Fitting a nanobody to an acylneuraminate cytidylyltransferase family protein

This site asks a binder to cover greasy side chains while satisfying the charges and exposed backbone around them, which lose their water on contact. The target is an acylneuraminate cytidylyltransferase family protein from Campylobacterales, possibly just one domain of it. The binder is a 114-residue nanobody. All structures and outcomes here come from computational prediction, not measurement.

Target sequence: MATLTLAHSHSRFLSIIPARSGSKGLPDKNIKLLCGKPLLAWSIESALDSAYIDEVVVSTDSSVYADIAKSYGANVPFLRPESLSSDTTTTFDVLEHCIRFYKESLGKEL

Starting nanobody: QVQLQESGGGLVQAGGSLRLSCAASGSLLGITQMGWYRQAPGKQREFVAISYRRKIMYAGSVKGRFTISRDNAKNTVYLQMNSLEPEDTAVYYCNVVDSRGPYWGQGTQVTVSA

Modelled complex:
């Protein structure tokens, strides 16, 4: 009788949630409460509910937002530099910064 | 009103093992998540592992060495830490989330000597 050994999946996804404190239209919107939870917490929980996400990272310029994010199960391995926290900062800028951080500071290719 | 009791920390030589426990008591309502973070001197508190509903997630640096588990009847989460390295030295914090929000333990020190 042959022994079947299954290889584990290589499909791994990291969720990156951008959460800037200085939004022009609605200051501190990411920590405003909706049904007793900060809006940021709902975003984190939505990512945690996904079957394919192995880690939830919040990219924020705010240590207050970072503490809230960690309280709800996210990782915050860095604070986003102010140069990447402006109204002109794109989603791609945020993603590129995070990927570079993992490679350069943690030695991890994403 | 809600209390988290962490235990199991201590001093261990590299290659050794420790098992951390965190028991949650008090007026908890619908626990969705229990987990562990750690903070080494001079560093920010960092993610280690969580159990969210039926899903288990680990930081890459501990995957394969650490195992999270929970006993829902006792509202207790465990962290089995094997193959410990000096870089695992930190204060380990228990985190619990229920319908009202998050709670943190006071932390338990883990020290891994070379």
């Amino acid at each position: 009788m042959a022994t079947l050994t299954l290889a584990h999946s290589h499909s791994r996804f990291l969720s990156i949630i951008p959460a800037r404190s200085g939004s022009k239209g609605l200051p501190d919107k990411n920590i405003k409460l909706l049904c007793g939870k900060p809006l940021l917490a709902w975003s984190i929980e939505s990512a945690l509910d996904s079957a394919y996400i192995d880690e939830v990272v919040v990219s924020t310029d705010s240590s207050v937002y970072a503490d809230i994010a960690k309280s709800y199960g996210a990782n915050v391995p860095f604070l986003r530099p102010e140069s990447l926290s402006s109204d002109t900062t794109t989603t791609f800028d945020v993603l590129e910064h995070c990927i570079r951080f993992y490679k350069e500071s943690l030695g991890k290719e994403l | 009103q809600v209390q988290l009791q962490e235990s199991g920390g201590g001093l261990v030589q590299a290659g050794g093992s420790l098992r951390l426990s965190c028991a949650a008591s008090g007026s908890l309502l619908g626990i969705t998540q229990m987990g562990w973070y750690r903070q080494a001197p001079g560093k920010q508190r960092e993610f280690v592992a969580i159990s969210y509903r039926r899903k288990i997630m680990y930081a890459g640096s501990v995957k394969g060495r650490f195992t999270i588990s929970r006993d829902n009847a006792k509202n207790t989460v465990y962290l089995q830490m094997n193959s410990l390295e000096p870089e695992d030295t930190a204060v380990y914090y228990c985190n619990v989330v229920d319908s009202r929000g998050p709670y943190w333990g006071q932390g338990t020190q883990v020290t891994v000597s070379a």

Numbering runs sequentially along each chain, not by an antibody scheme. In the starting model, the nanobody's CDR2 lies against the target helix bearing L48 and D49, while CDR3 and part of the framework meet target K70, S71 and Y72. Every substitution is in the nanobody and is judged against the template, the best design so far.

Trial 1. M57Y replaces a CDR2 methionine that rests on target L48, I53, D54 and E55. In a word, the prediction is worse. The variant has no reliable docked position, so its contacts are unknown. A rigid ring may fit poorly where an aliphatic chain lies comfortably.

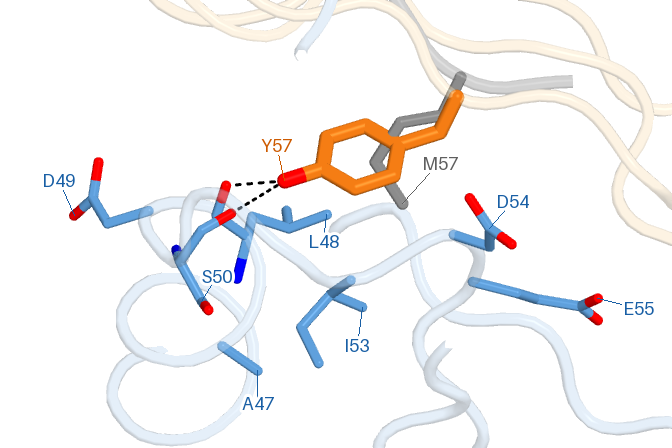
M57Y near target L48, I53, D54 and E55, with the old side chain gray, the new one orange and target residues blue. Only one of the repeated predictions is pictured each time, with dashes for its possible hydrogen bonds; the text counts only contacts that most of the models share.

Trial 2. R53F changes a CDR2 arginine that forms a salt bridge with target D49. Predicted affinity turns out far lower, and the model cannot place the binder with confidence. Phenylalanine offers a carboxylate neither charge nor hydrogen bonds, which probably explains the loss.

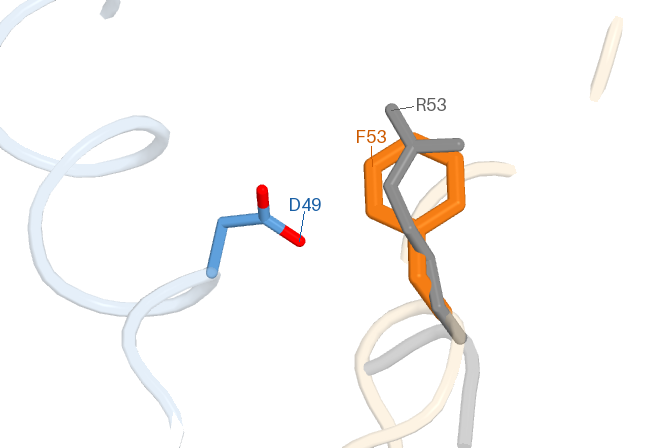
R53F beside target D49.

Trial 3. I50F, Y52A, N95F and S99G come together. In CDR2, I50 touches target L48 and G73, and Y52 lies on L48 and D49, hydrogen bonding to the latter. In CDR3, N95 bonds to the target S71 backbone and S99 grazes K37. The complex shows severely impaired predicted binding and no dependable geometry. Added bulk and lost contacts are both plausible causes.

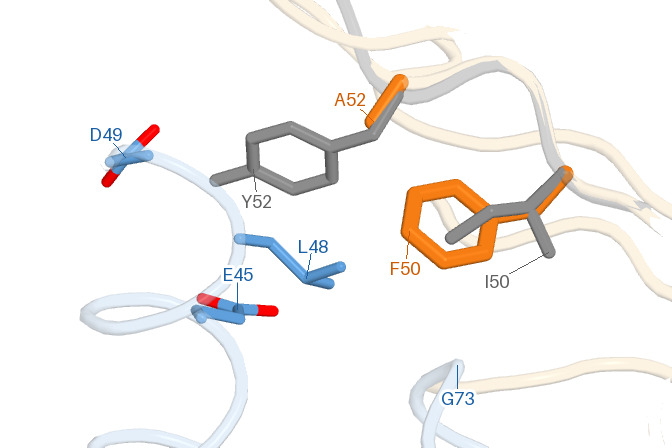
Y52A and I50F overlaid on the template's pose, near target E45, L48, D49 and G73.

Trial 4. N95L alone swaps the amide that bonds to the target S71 backbone for a similarly sized hydrocarbon. The variant gives roughly equal predicted affinity, and the template stays. L95 now sits against S71, while binder I50 loses touch with target L48. Nonpolar contact seems an even trade for the hydrogen bond.

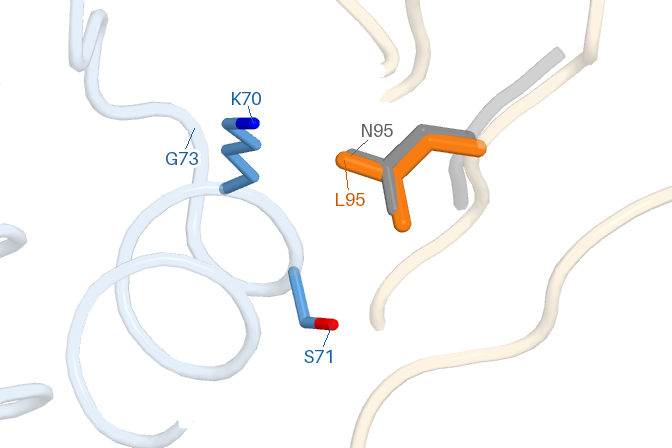
N95L near target K70, S71 and G73.

Trial 5. Y52N, R53K, N95K and P102T alter the binder's contacts with target L48 and D49, its bond to the S71 backbone, and a CDR3 proline resting on S71 and Y72. The prediction, in short, is far worse. No trustworthy pose emerges. Losing the proline may loosen CDR3, but no substitution can be blamed individually.

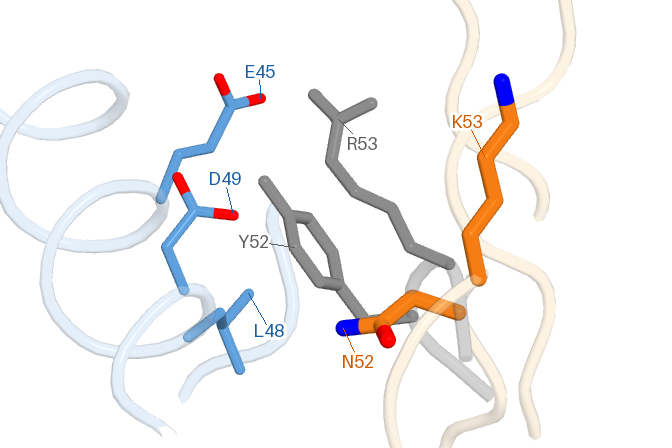
Y52N and R53K superposed on the template's pose, with target E45, L48 and D49.

Trial 6. V97F enlarges a CDR3 valine that leans on target Y72. Computed affinity comes out much lower, and the docking is uncertain. Aromatic rings can stack favorably, but this position may lack room for one.

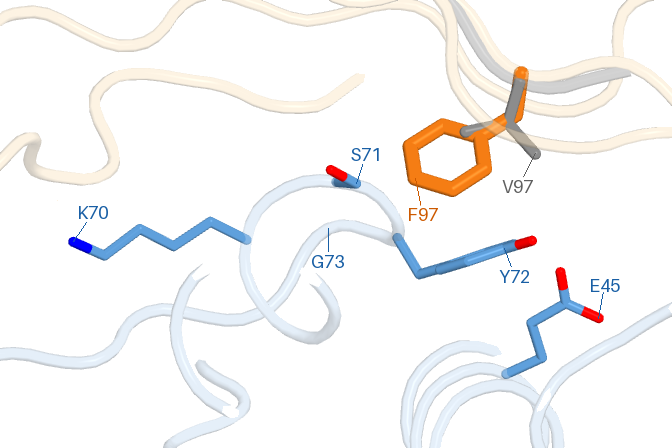
V97F laid over the template's pose, near target S71, Y72 and G73.

Trial 7. V97Y puts a hydroxyl-bearing ring in place of the same valine against target Y72. The modelled complex shows greatly impaired binding, again without a settled pose. The hydroxyl rescues nothing, consistent with a problem of size.

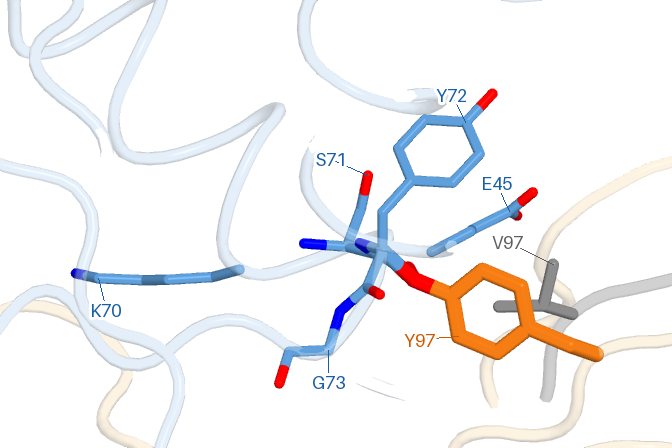
V97Y with target E45, K70, S71, Y72 and G73.

Trial 8. V97T keeps the shape of the valine touching target Y72 but turns a methyl into a hydroxyl. This brings a loss of predicted affinity, smaller than with the rings. The pose is unreliable, but since size hardly changes, the position appears to need nonpolar character too.

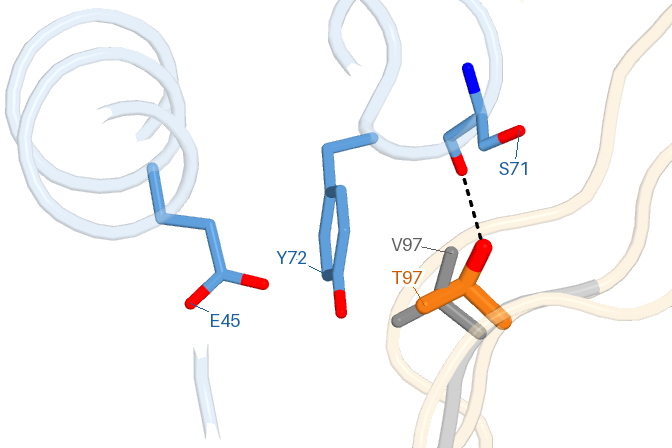
V97T near target E45, S71 and Y72.

Trial 9. Y52W, K55H, V97F and S99Q change the binder residues on target L48 and D49, on Y72 and near K37, along with a CDR2 lysine that hydrogen bonds to the backbone of L48, S50 and I53. The one-word prediction is worse. The binder finds no convincing placement. V97F is unfavorable alone, and histidine probably cannot reproduce the lysine's reach, though that is not tested separately.

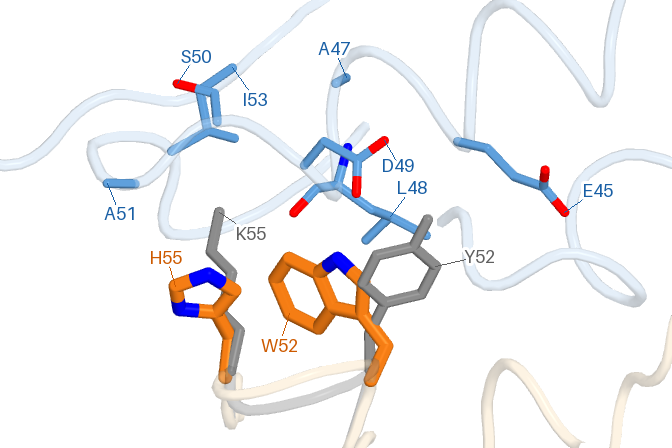
Y52W and K55H overlaid on the template's pose, near target L48, D49, S50 and I53.

Trial 10. I50V trims one carbon from the isoleucine covering target L48 and G73. Affinity is predicted to fall, and the pose becomes doubtful. Glycine has no side chain to meet the binder halfway, so the shorter valine may leave a gap.

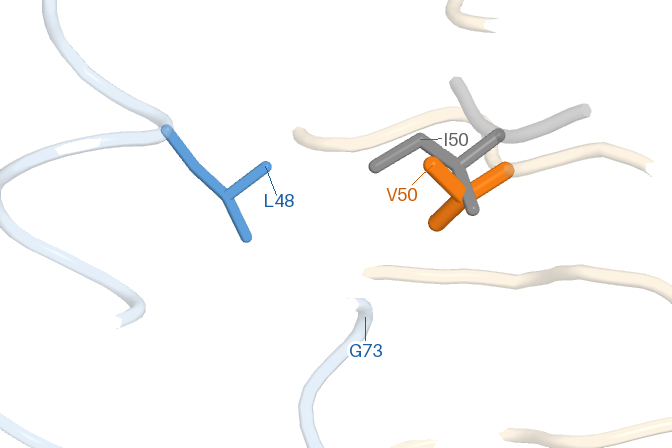
I50V against target L48 and G73.

Trial 11. V97M offers target Y72 a longer, flexible chain in place of the valine it touches. The complex shows sharply weaker predicted binding, with no credible pose. Taken together, the substitutions here suggest a need for something both compact and nonpolar.

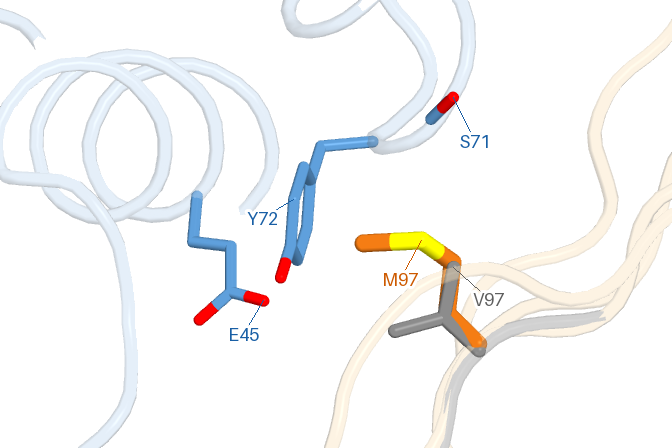
V97M placed on the template's pose, with target E45, S71 and Y72.

Trial 12. Y52N, R53K, K55R and S99R rework the CDR2 contacts with target L48, D49 and the adjoining backbone, and add a charge where S99 brushes K37. The result is a large loss of predicted affinity and an unresolved pose. Swapping lysine and arginine preserves charge but changes hydrogen-bond geometry, and R99 might repel target K37. These effects cannot be separated.

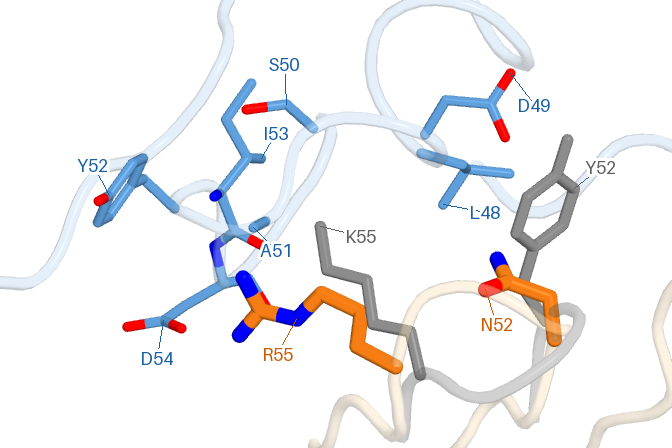
K55R and Y52N superposed on the template's pose, near target L48, D49, S50 and I53.

Trial 13. Y52F, K55M, S99I and P102Y remove the binder hydroxyl bonded to target D49, the amine bonded to the L48, S50 and I53 backbone, the serine near K37 and the proline on S71 and Y72. Summed up, the prediction is far worse. No firm pose results. Nonpolar replacements may leave target oxygens covered but unpaired.

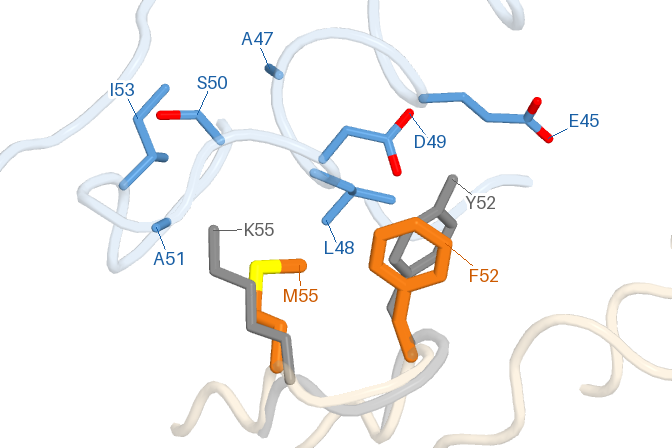
Y52F and K55M laid over the template's pose, near target L48, D49, S50 and I53.

Trial 14. M34E, Y52R, M57L and N95L are combined. M34, in CDR1, has no lasting target contact; Y52 touches target L48 and D49, M57 spans L48 and I53 to E55, and N95 bonds to the S71 backbone. Predicted affinity turns out higher, and all four substitutions enter the template. R52 lies along target E45, L48 and D49 and forms a salt bridge with D49. L57 touches only D54, L95 rests on S71, and E34 makes no consistent contact. Binder K55 gains contact with target L48 as I50 loses it. The new charge pair is a plausible contributor, but this trial does not isolate it.

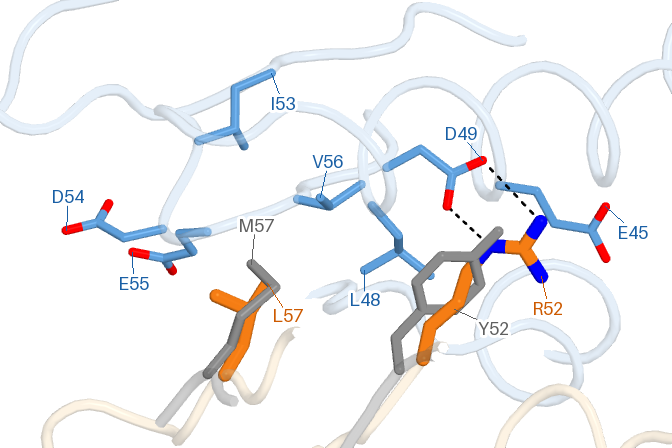
M57L and Y52R with target E45, L48, D49, I53, D54 and E55.

Trial 15. Q33N shortens a CDR1 glutamine that hydrogen bonds to the target Y72 backbone. The complex shows improved predicted binding, and N33 is carried forward. It keeps that bond and adds one to target E45. Binder R52 now also forms a salt bridge with E45, and I50 regains L48. The shorter amide seems to organize a polar network around the glutamate.

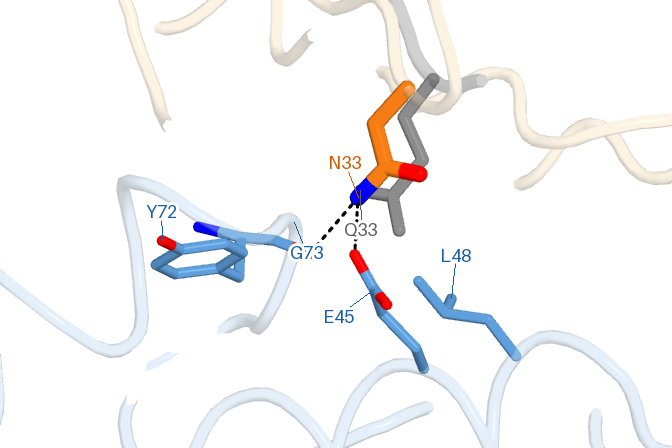
Q33N near target E45, L48, Y72 and G73.

Trial 16. R52Y restores tyrosine in place of the arginine that pairs with target E45 and D49 and covers L48, albeit near positively charged K37. The variant suffers a large drop in predicted affinity. Tyrosine touches E45, L48 and D49 but forms no salt bridges; binder N33 also loses E45, and I50 loses L48. With this position isolated, the charge pairing appears to far outweigh any repulsion from K37.

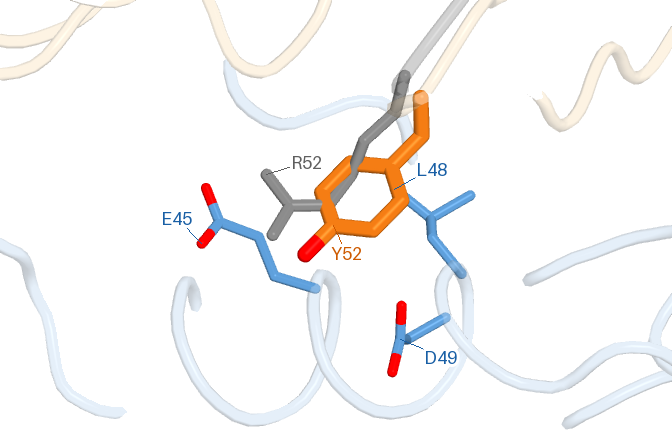
R52Y against target E45, L48 and D49.

Trial 17. N33Q, R53K, R54E and L95N alter the binder's bonds to target E45 and the Y72 backbone, a salt bridge to D49, a CDR2 arginine with no stable contact, and the leucine on S71. The predicted verdict is worse. Q33 keeps Y72 but loses E45, K53 still pairs with D49, E54 stays out of contact, and N95 touches S71 and bonds to its backbone. Binder R52 no longer lies snugly on D49, and W104 loses a hydrogen bond to S71. Undoing Q33N probably contributes, given trial 15.

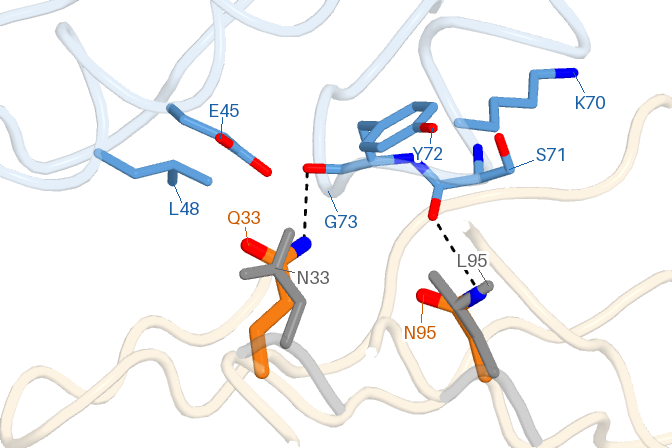
N33Q and L95N near target E45, S71, Y72 and G73.

Trial 18. G101F puts a ring on a CDR3 glycine that only skims target Y72. Predicted affinity rises, and F101 joins the template. The ring itself makes no persistent target contact. Instead, neighboring binder R100 settles against target G36 and K37 and hydrogen bonds to Y72 through its backbone. Replacing a flexible glycine may favor a loop shape that brings R100 in.

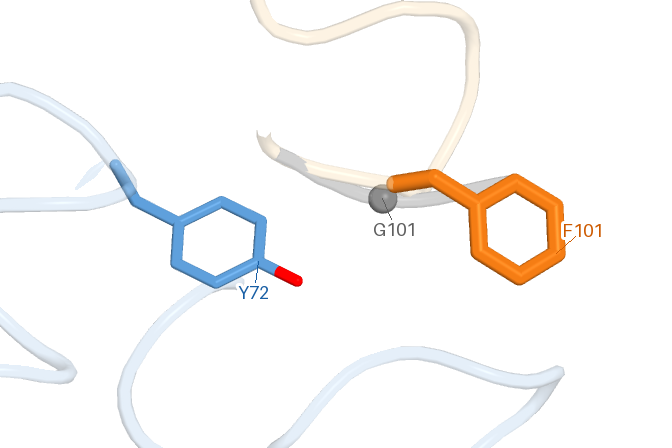
G101F near target Y72.

Trial 19. L95F enlarges the leucine resting on target S71. The complex shows weaker predicted binding, so the template stays. F95 reaches G73 as well as S71, but framework Y37 of the binder loses its hydrogen bond to the target K70 backbone. The ring probably crowds this part of the interface.

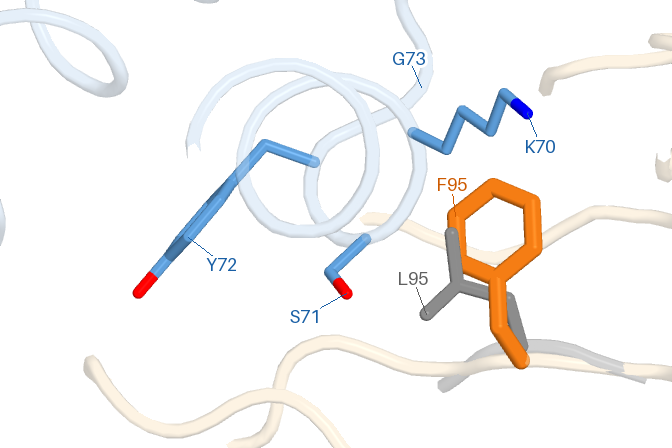
L95F with target K70, S71, Y72 and G73.

The best design is the template from trial 18, carrying Q33N, M34E, Y52R, M57L, N95L and G101F. Its predicted binding is far better than the start's, and its interface is modelled with confidence.

Final nanobody: QVQLQESGGGLVQAGGSLRLSCAASGSLLGITNEGWYRQAPGKQREFVAISRRRKILYAGSVKGRFTISRDNAKNTVYLQMNSLEPEDTAVYYCLVVDSRFPYWGQGTQVTVSA

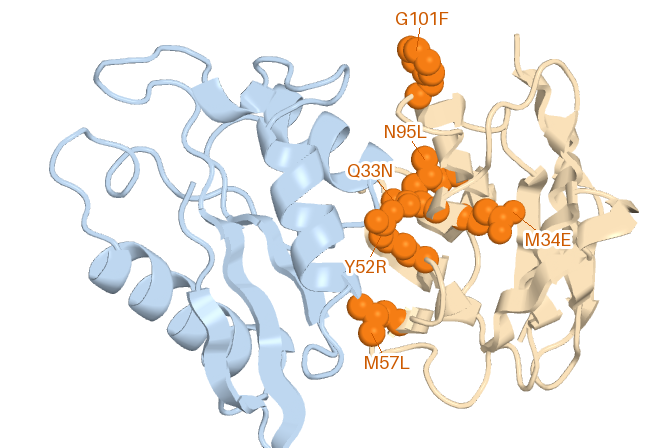
The whole final complex, with the target pale blue, the binder pale orange and side chains that differ from the start as orange spheres.

The predictions favor positive charge facing the target's acidic helix: arginine at binder position 52 for E45 and D49, and R53 alongside for D49. They favor the short amide N33, which links target E45 to the Y72 backbone. Binder K55 bonds to the backbone of target L48, S50 and I53; it is changed only in combinations, none of them favorable.

The nonpolar positions appear to need a close fit. The predictions favor isoleucine at binder 50 over target L48 and G73, and valine at 97 against Y72. Position 95 accepts leucine or asparagine, and 57 accommodates methionine or leucine. F101 seems to help indirectly, through R100, while any benefit of E34 is unestablished. The best model also keeps binder P102 on target S71 and Y72, and framework Y37, R45, F47 and W104 along the stretch from K70 to N75, though those framework residues are never varied.

The predictions argue against aromatic rings at binder 52, 53, 57, 95 and 97, against shortening I50, and against a longer or more polar side chain in place of V97.